# Shaping a minibinder against a Desulfovibrionales plasmid stabilization protein

The target, a plasmid stabilization system protein from Desulfovibrionales, or possibly one domain of it: MPRWTKPAQKDLQAQLEYIERENPDIVSRIATQIRKATESLDTFPQLGRDGTVEGTRELVIPKLPFICVYRIKDSHVEIIRFLHERMRMLK

The starting minibinder, 91 residues long: MNSMEELFEQMGQGLIDYFKEKGVLKEEKEGLLSKEELAEMFRDAYKRLEDFSIEELAEKFVEEFKKRFPDFVPEDEDLKAFLRTFVKMAQ

Backbone model:
Amino acid sequence: MPRWTKPAQKDLQAQLEYIERENPDIVSRIATQIRKATESLDTFPQLGRDGTVEGTRELVIPKLPFICVYRIKDSHVEIIRFLHERMRMLK
Amino acid sequence: MNSMEELFEQMGQGLIDYFKEKGVLKEEKEGLLSKEELAEMFRDAYKRLEDFSIEELAEKFVEEFKKRFPDFVPEDEDLKAFLRTFVKMAQ
């Protein structure tokens, strides 16, 4: 399981809460999609592309407008931010 | 938003990066692989998800890889594991 920093947990929670308010019927499916995609990083940490910030990588979440920003530490992956794809360009 | 096309490209580059990190794709040999052709292979596998089992797709992926890239011979199981990861993310 990848580790989520506190900022990444807050990012994810904010996105899921927004989705739940706007369309509660789909939030569980979206959460499952995010888990499946991010869990793949345990097997293939190099799966994401080079991030815009040095030392980071970015995983595109399929079928969703989200990008998972992470870094590879010694023996595990650490997810440091969870962003809507448009907001990536503002950082 | 074209997130499935982004996934195919991500998987293609991810496979190249994986082989580089593993040390089986040397810098002078990087021209043997094409991100665009690899992305096409993942797109083709995606189109076949309803018609074939994961193991059948994995075998076909290996066969197609060897046909497209005859001068670069990675482990069959690496290719199969990467395809299985793709299927998990795509569903």

The target site combines helical residues, including Lys36, Ala37 and Ser40, with a strand from Arg57 to Val60 and loops bearing Phe44, Gln46, Leu47, Arg49, Pro62 and Lys63. The binder meets it mainly through helices 1 and 5. All structures and binding effects described here, however plausible, are computed rather than measured.

Each trial alters the parent sequence, meaning the best design so far.

## Trial 1: positions 10, 81 and 90

With p.Gln10Leu, p.Ala81Trp and p.Ala90Gln, predicted affinity falls sharply. Binder Gln10, in helix 1, originally hydrogen-bonds to the backbone of target Val60, which a leucine side chain cannot do. In helix 5, tryptophan may crowd target Phe44. The variant cannot be placed reliably, so both explanations are inferences.

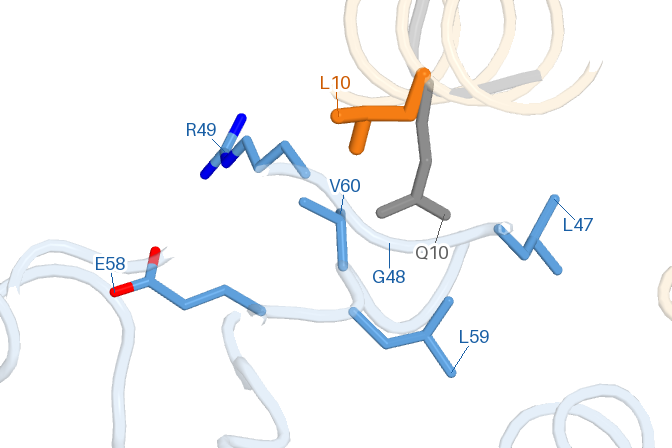
The p.Gln10Leu substitution is overlaid on the parent pose, with the old side chain gray, the new one orange, and target residues including Leu59 and Val60 blue. In every panel, a dashed line is a polar contact in that particular model; the text counts only contacts that most of the models share.

## Trial 2: positions 3, 6 and 18

The helix 1 substitutions p.Ser3Trp, p.Glu6Tyr and p.Tyr18Val greatly decrease predicted affinity. No dependable binding arrangement emerges. Binder Ser3 has no steady contact to lose, but Tyr18 rests against target Phe44, and a short valine probably cannot replace that aromatic contact.

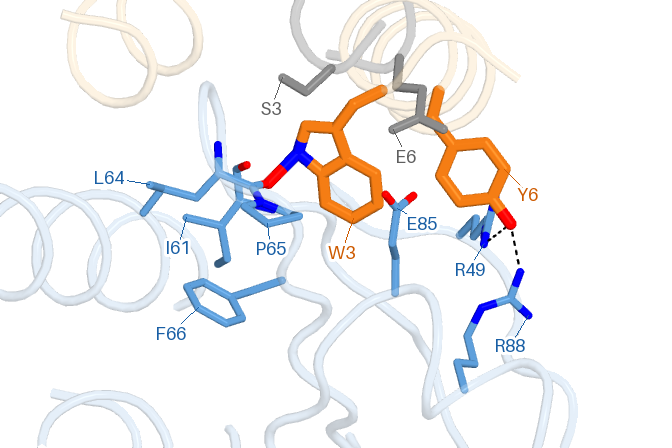
The p.Ser3Trp and p.Glu6Tyr substitutions appear with target Arg49, Pro65 and Glu85.

## Trial 3: positions 46, 90 and 91

Predicted affinity falls with p.Tyr46Phe, p.Ala90Leu and p.Gln91Tyr. In the parent sequence, Tyr46 in helix 3 and the terminal Gln91 only graze the target, while Ala90 bonds to target Lys63 through its backbone. These contacts do not explain the decline, and the variant's placement is uncertain.

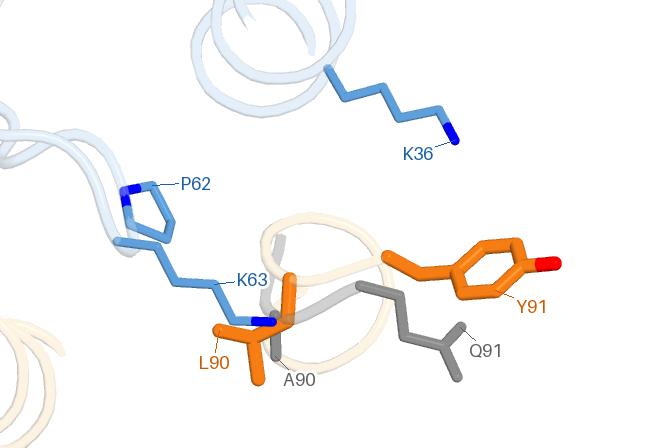
Target Lys36, Pro62 and Lys63 are drawn with p.Ala90Leu and p.Gln91Tyr.

## Trial 4: positions 12, 17 and 89

Combining p.Gly12Ala, p.Asp17Asn and p.Met89Glu makes predicted affinity fall steeply, and no reliable complex results. Binder Asp17 gives up the charge that pairs with target Arg57. Probably more costly, binder Met89 in helix 5 nestles among target Ala37, Ser40, Leu47 and Pro62, largely nonpolar surroundings that would poorly accommodate a carboxylate.

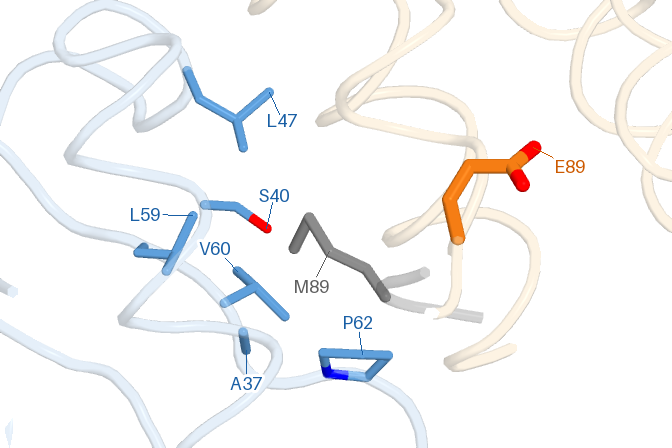
Overlaid on the parent pose, p.Met89Glu appears with target Ala37, Ser40, Leu47 and Pro62.

## Trial 5: positions 12, 85 and 89

After p.Gly12Ala, p.Thr85Val and p.Met89Val, predicted affinity decreases. The binding geometry is unresolved. Valine roughly preserves the shape of binder Thr85, which lies against target Phe44. At position 89 it stays nonpolar but may lack methionine's reach.

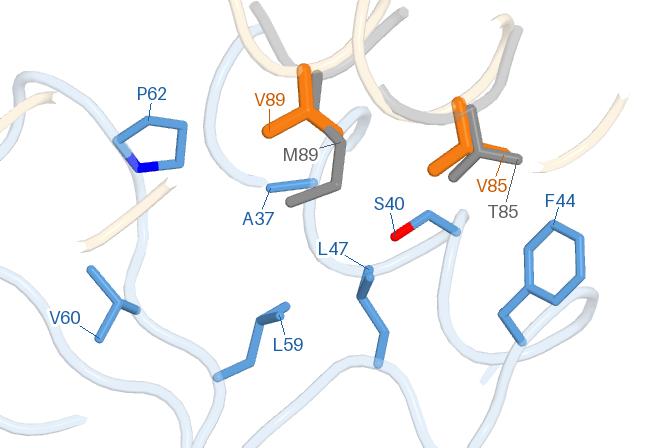
The p.Met89Val and p.Thr85Val substitutions are shown with target Ser40, Phe44 and Leu47.

## Trial 6: positions 81, 88 and 89

Helix 5 receives p.Ala81Ser, p.Lys88Tyr and p.Met89Ser, and predicted affinity decreases greatly. Small, polar serines replace one binder residue touching target Phe44 and another reaching Leu47 and Pro62. Lost nonpolar packing is a plausible cause, though there is no trustworthy model of the complex.

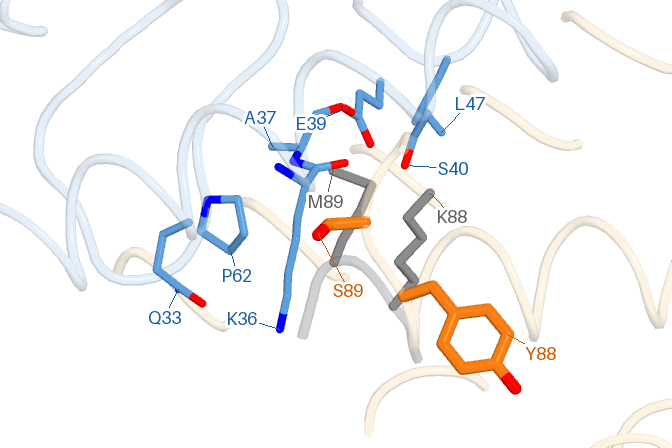
Target Lys36, Glu39 and Leu47 accompany p.Met89Ser and p.Lys88Tyr, overlaid on the parent pose.

## Trial 7: position 7

With p.Leu7Phe alone, predicted affinity rises sharply. Both side chains reach from helix 1 to target Pro62, but a flat aromatic face probably complements the proline ring better. Binder Glu6 also gains a salt bridge to target Arg49 and contact with Val60, and binder Thr85 meets target Ser40. Binder Met1 leaves target Leu64 and Pro65. This variant becomes the parent sequence.

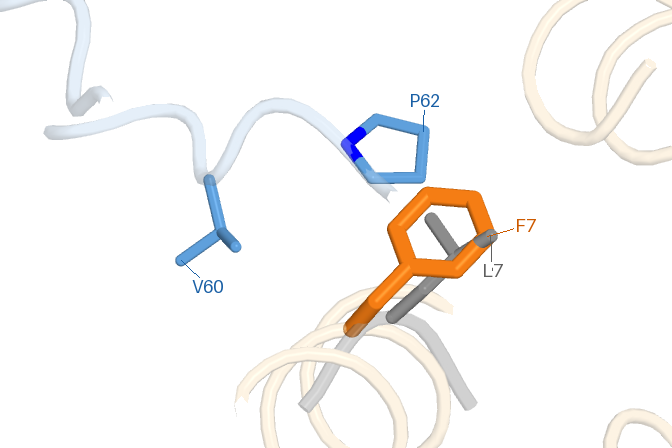
The p.Leu7Phe substitution is shown with target Val60 and Pro62.

## Trial 8: positions 7, 10 and 82

Predicted affinity falls steeply with p.Phe7Tyr, p.Gln10Phe and p.Phe82Ile. The variant has no convincing placement, and any of the three could contribute. They respectively add a hydroxyl near target Pro62, remove the amide that bonds to Val60, and take an aromatic ring away from Phe44 and Leu47.

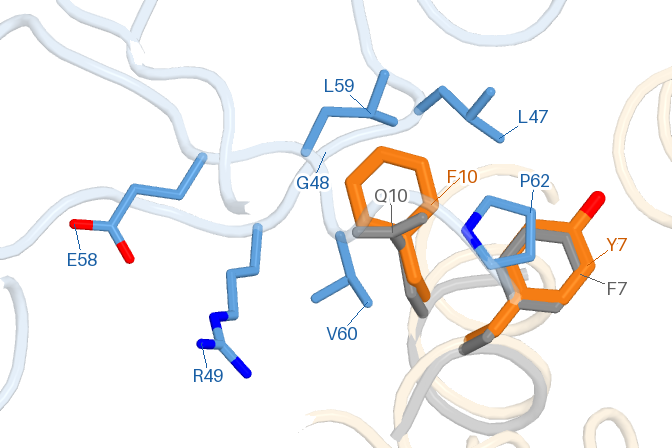
On the parent pose, p.Gln10Phe and p.Phe7Tyr are overlaid beside target Leu59, Val60 and Pro62.

## Trial 9: positions 6, 35 and 54

The substitutions p.Glu6Leu, p.Lys35Glu and p.Ile54Thr decrease predicted affinity. Binder Leu6 keeps contact with target Val60 but loses the salt bridge to Arg49. That loss seems to outweigh any relief of repulsion from target Glu85. Binder positions 35 and 54, in helices 3 and 4, make little or no contact.

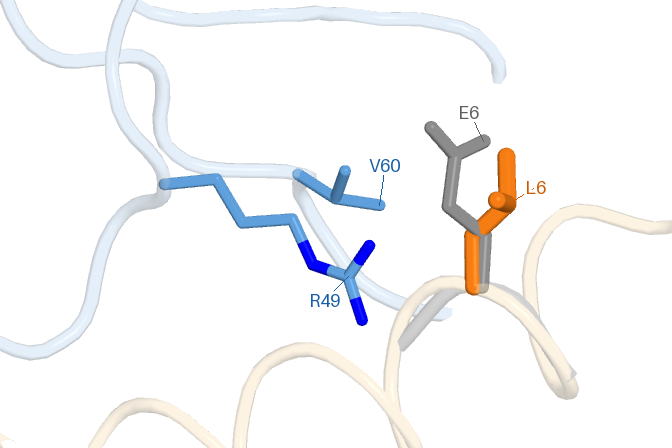
Target Arg49 and Val60 are drawn with p.Glu6Leu.

## Trial 10: positions 11, 88 and 90

With p.Met11Gln, p.Lys88Arg and p.Ala90Leu, predicted affinity increases. Where lysine only brushes target Lys36, binder Arg88 lies against it and forms a salt bridge with target Glu39, despite nearby target Arg35. Binder Leu90 adds contact with target Pro62 while keeping its backbone bond to Lys63, and binder Met89 reaches target Leu59. These gains apparently outweigh the looser contact of binder residue 11 with target Leu47. All three substitutions are carried forward.

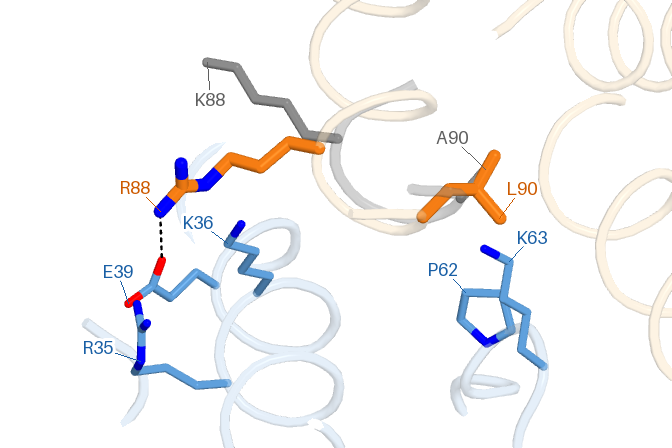
The p.Ala90Leu and p.Lys88Arg substitutions appear with target Lys36, Glu39, Pro62 and Lys63.

## Trial 11: positions 46, 82 and 88

Introducing p.Tyr46Phe, p.Phe82Tyr and p.Arg88Glu brings a large fall in predicted affinity. The charge reversal removes the salt bridge to target Glu39 and may repel it. Binder Tyr82 still meets target Phe44 and Leu47, but binder Phe46 scarcely reaches target Lys63, and binder Met89 loses target Leu59 and Pro62. New hydrogen bonds from binder Gln10 and Gln11 evidently do not compensate.

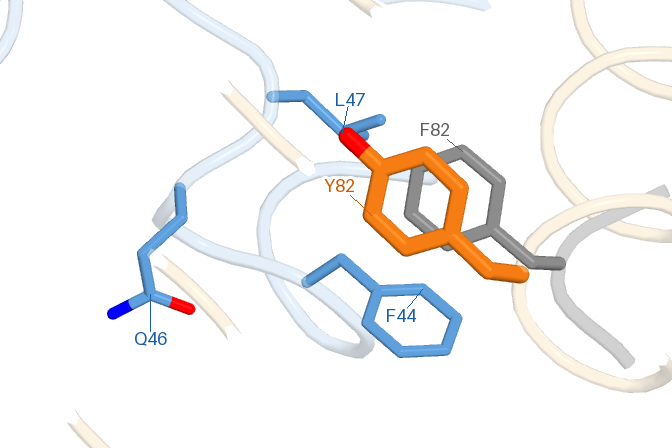
The p.Phe82Tyr substitution is shown with target Phe44, Gln46 and Leu47.

## Trial 12: position 89

On its own, p.Met89Gln greatly decreases predicted affinity. Glutamine keeps contact with target Ser40 but loses Ala37, Leu47, Leu59 and Pro62, and the backbone bond from binder Leu90 to target Lys63 disappears. Since the two side chains are similar in length, polarity is the likely problem.

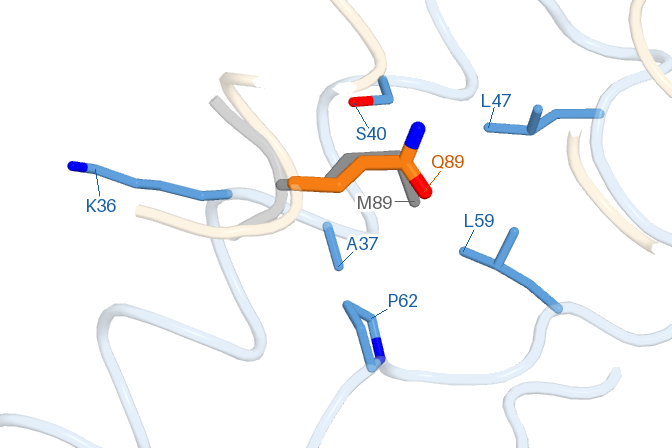
Target Ala37, Ser40, Leu47, Leu59 and Pro62 accompany p.Met89Gln.

## Trial 13: position 21

The substitution p.Glu21Asp leaves predicted affinity essentially unchanged. This helix 1 residue keeps its charge and goes from grazing target Gln46 to resting against it, apparently to little effect. The parent sequence retains Glu21.

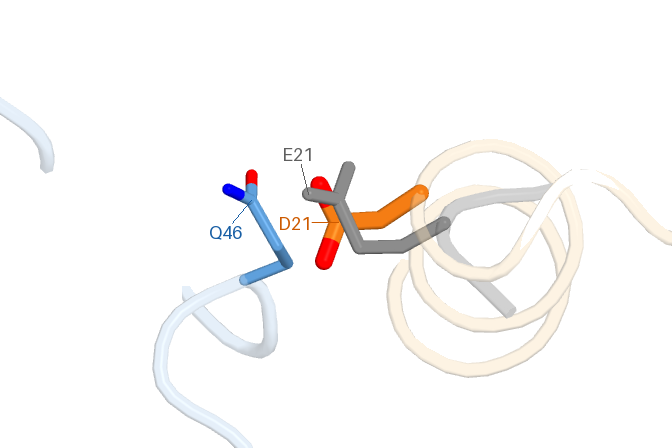
The p.Glu21Asp substitution appears beside target Gln46.

## Trial 14: positions 11, 17 and 88

Predicted affinity falls with p.Gln11Val, p.Asp17Ala and p.Arg88Asp. Binder Ala17 settles against target Gln46, but Val11 and Asp88 hold no steady contact, so arginine's interactions with target Lys36 and Glu39 are lost. The binder also shifts and rearranges its N-terminal contacts, which obscures the cause.

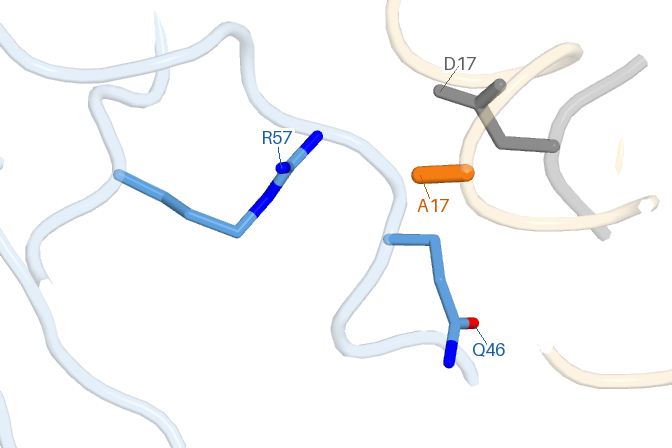
Target Gln46 and Arg57 are drawn with p.Asp17Ala.

## Trial 15: positions 9, 17 and 18

Helix 1 receives p.Glu9Leu, p.Asp17Asn and p.Tyr18Phe, and predicted affinity rises. In the parent sequence, Asp17 only skims target Gln46 and Arg57. Asn17 lies against Gln46 and hydrogen-bonds to its backbone, plausibly because an amide can donate a bond where a carboxylate cannot. Binder Phe18 preserves contact with target Phe44, and binder Leu9 has no steady partner. Their contributions cannot be separated, and all three are kept.

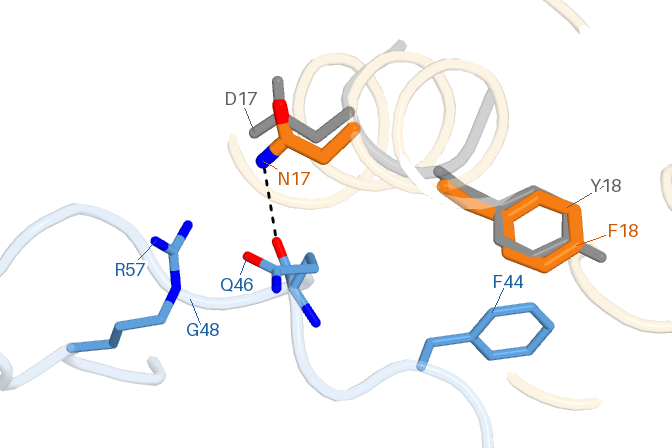
The p.Asp17Asn and p.Tyr18Phe substitutions are shown with target Phe44, Gln46 and Arg57.

## Trial 16: position 88

With p.Arg88Lys, predicted affinity stays about level. Binder Arg88 now rests on target Lys36 without the earlier salt bridge, and lysine touches Lys36 more lightly. Either long, basic side chain seems acceptable. Arginine remains in the parent sequence.

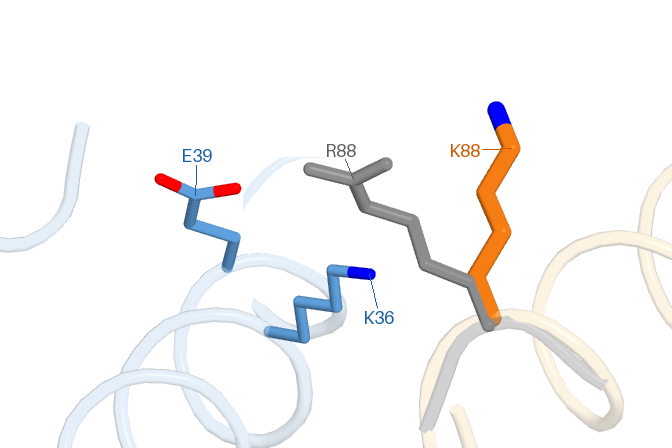
Target Lys36 and Glu39 accompany p.Arg88Lys.

## Trial 17: positions 11, 82 and 91

Together, p.Gln11Tyr, p.Phe82Leu and p.Gln91Thr sharply decrease predicted affinity. Binder Tyr11 gains packing against target Leu47, and the backbone of binder Thr91 bonds to target Lys36. However, binder Leu82 keeps target Phe44 while losing Leu47, and binder Thr85 and Met89 both leave target Ser40. This suggests that helix 5 sits less snugly.

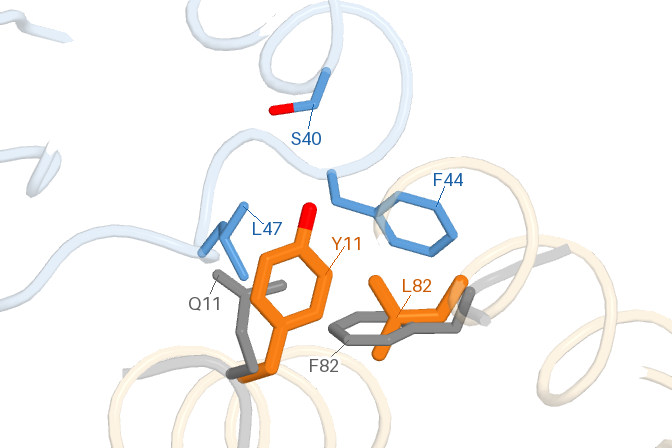
The p.Phe82Leu and p.Gln11Tyr substitutions appear with target Ser40, Phe44 and Leu47.

## The resulting design

The best design overall comes from trial 15: MNSMEEFFLQQGQGLINFFKEKGVLKEEKEGLLSKEELAEMFRDAYKRLEDFSIEELAEKFVEEFKKRFPDFVPEDEDLKAFLRTFVRMLQ

It carries p.Leu7Phe, p.Glu9Leu, p.Met11Gln, p.Asp17Asn, p.Tyr18Phe, p.Lys88Arg and p.Ala90Leu. Its predicted affinity is far above that of the starting design, and its interface is modelled with confidence.

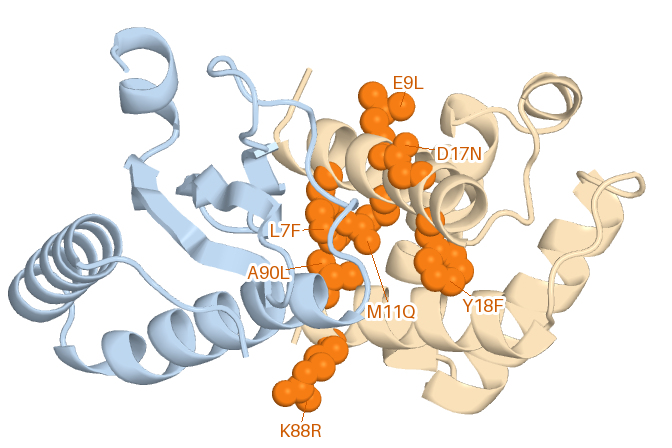
The final complex shows the target in pale blue and the binder in pale orange, with side chains that differ from the start as orange spheres.

## What the target wants from a binder

The predictions favor nonpolar packing around target Phe44, Leu47 and Pro62. Single substitutions give the clearest support to an aromatic phenylalanine at binder position 7 and a long, nonpolar methionine at 89. Combined substitutions suggest phenylalanine at 82, an aromatic ring at 18 and leucine at 90.

Around this core, the favored designs use binder Gln10 and Asn17 to hydrogen-bond to the target backbone, and binder Glu6 to pair with target Arg49 and Arg88. The binder's own position 88 accepts arginine or lysine.

Above all, the predictions argue against a polar residue at binder position 89. More tentatively, because these changes never occur alone, they disfavor acidic residues at 88, nonpolar replacements for Glu6 or Gln10, and isoleucine, leucine or tyrosine in place of Phe82.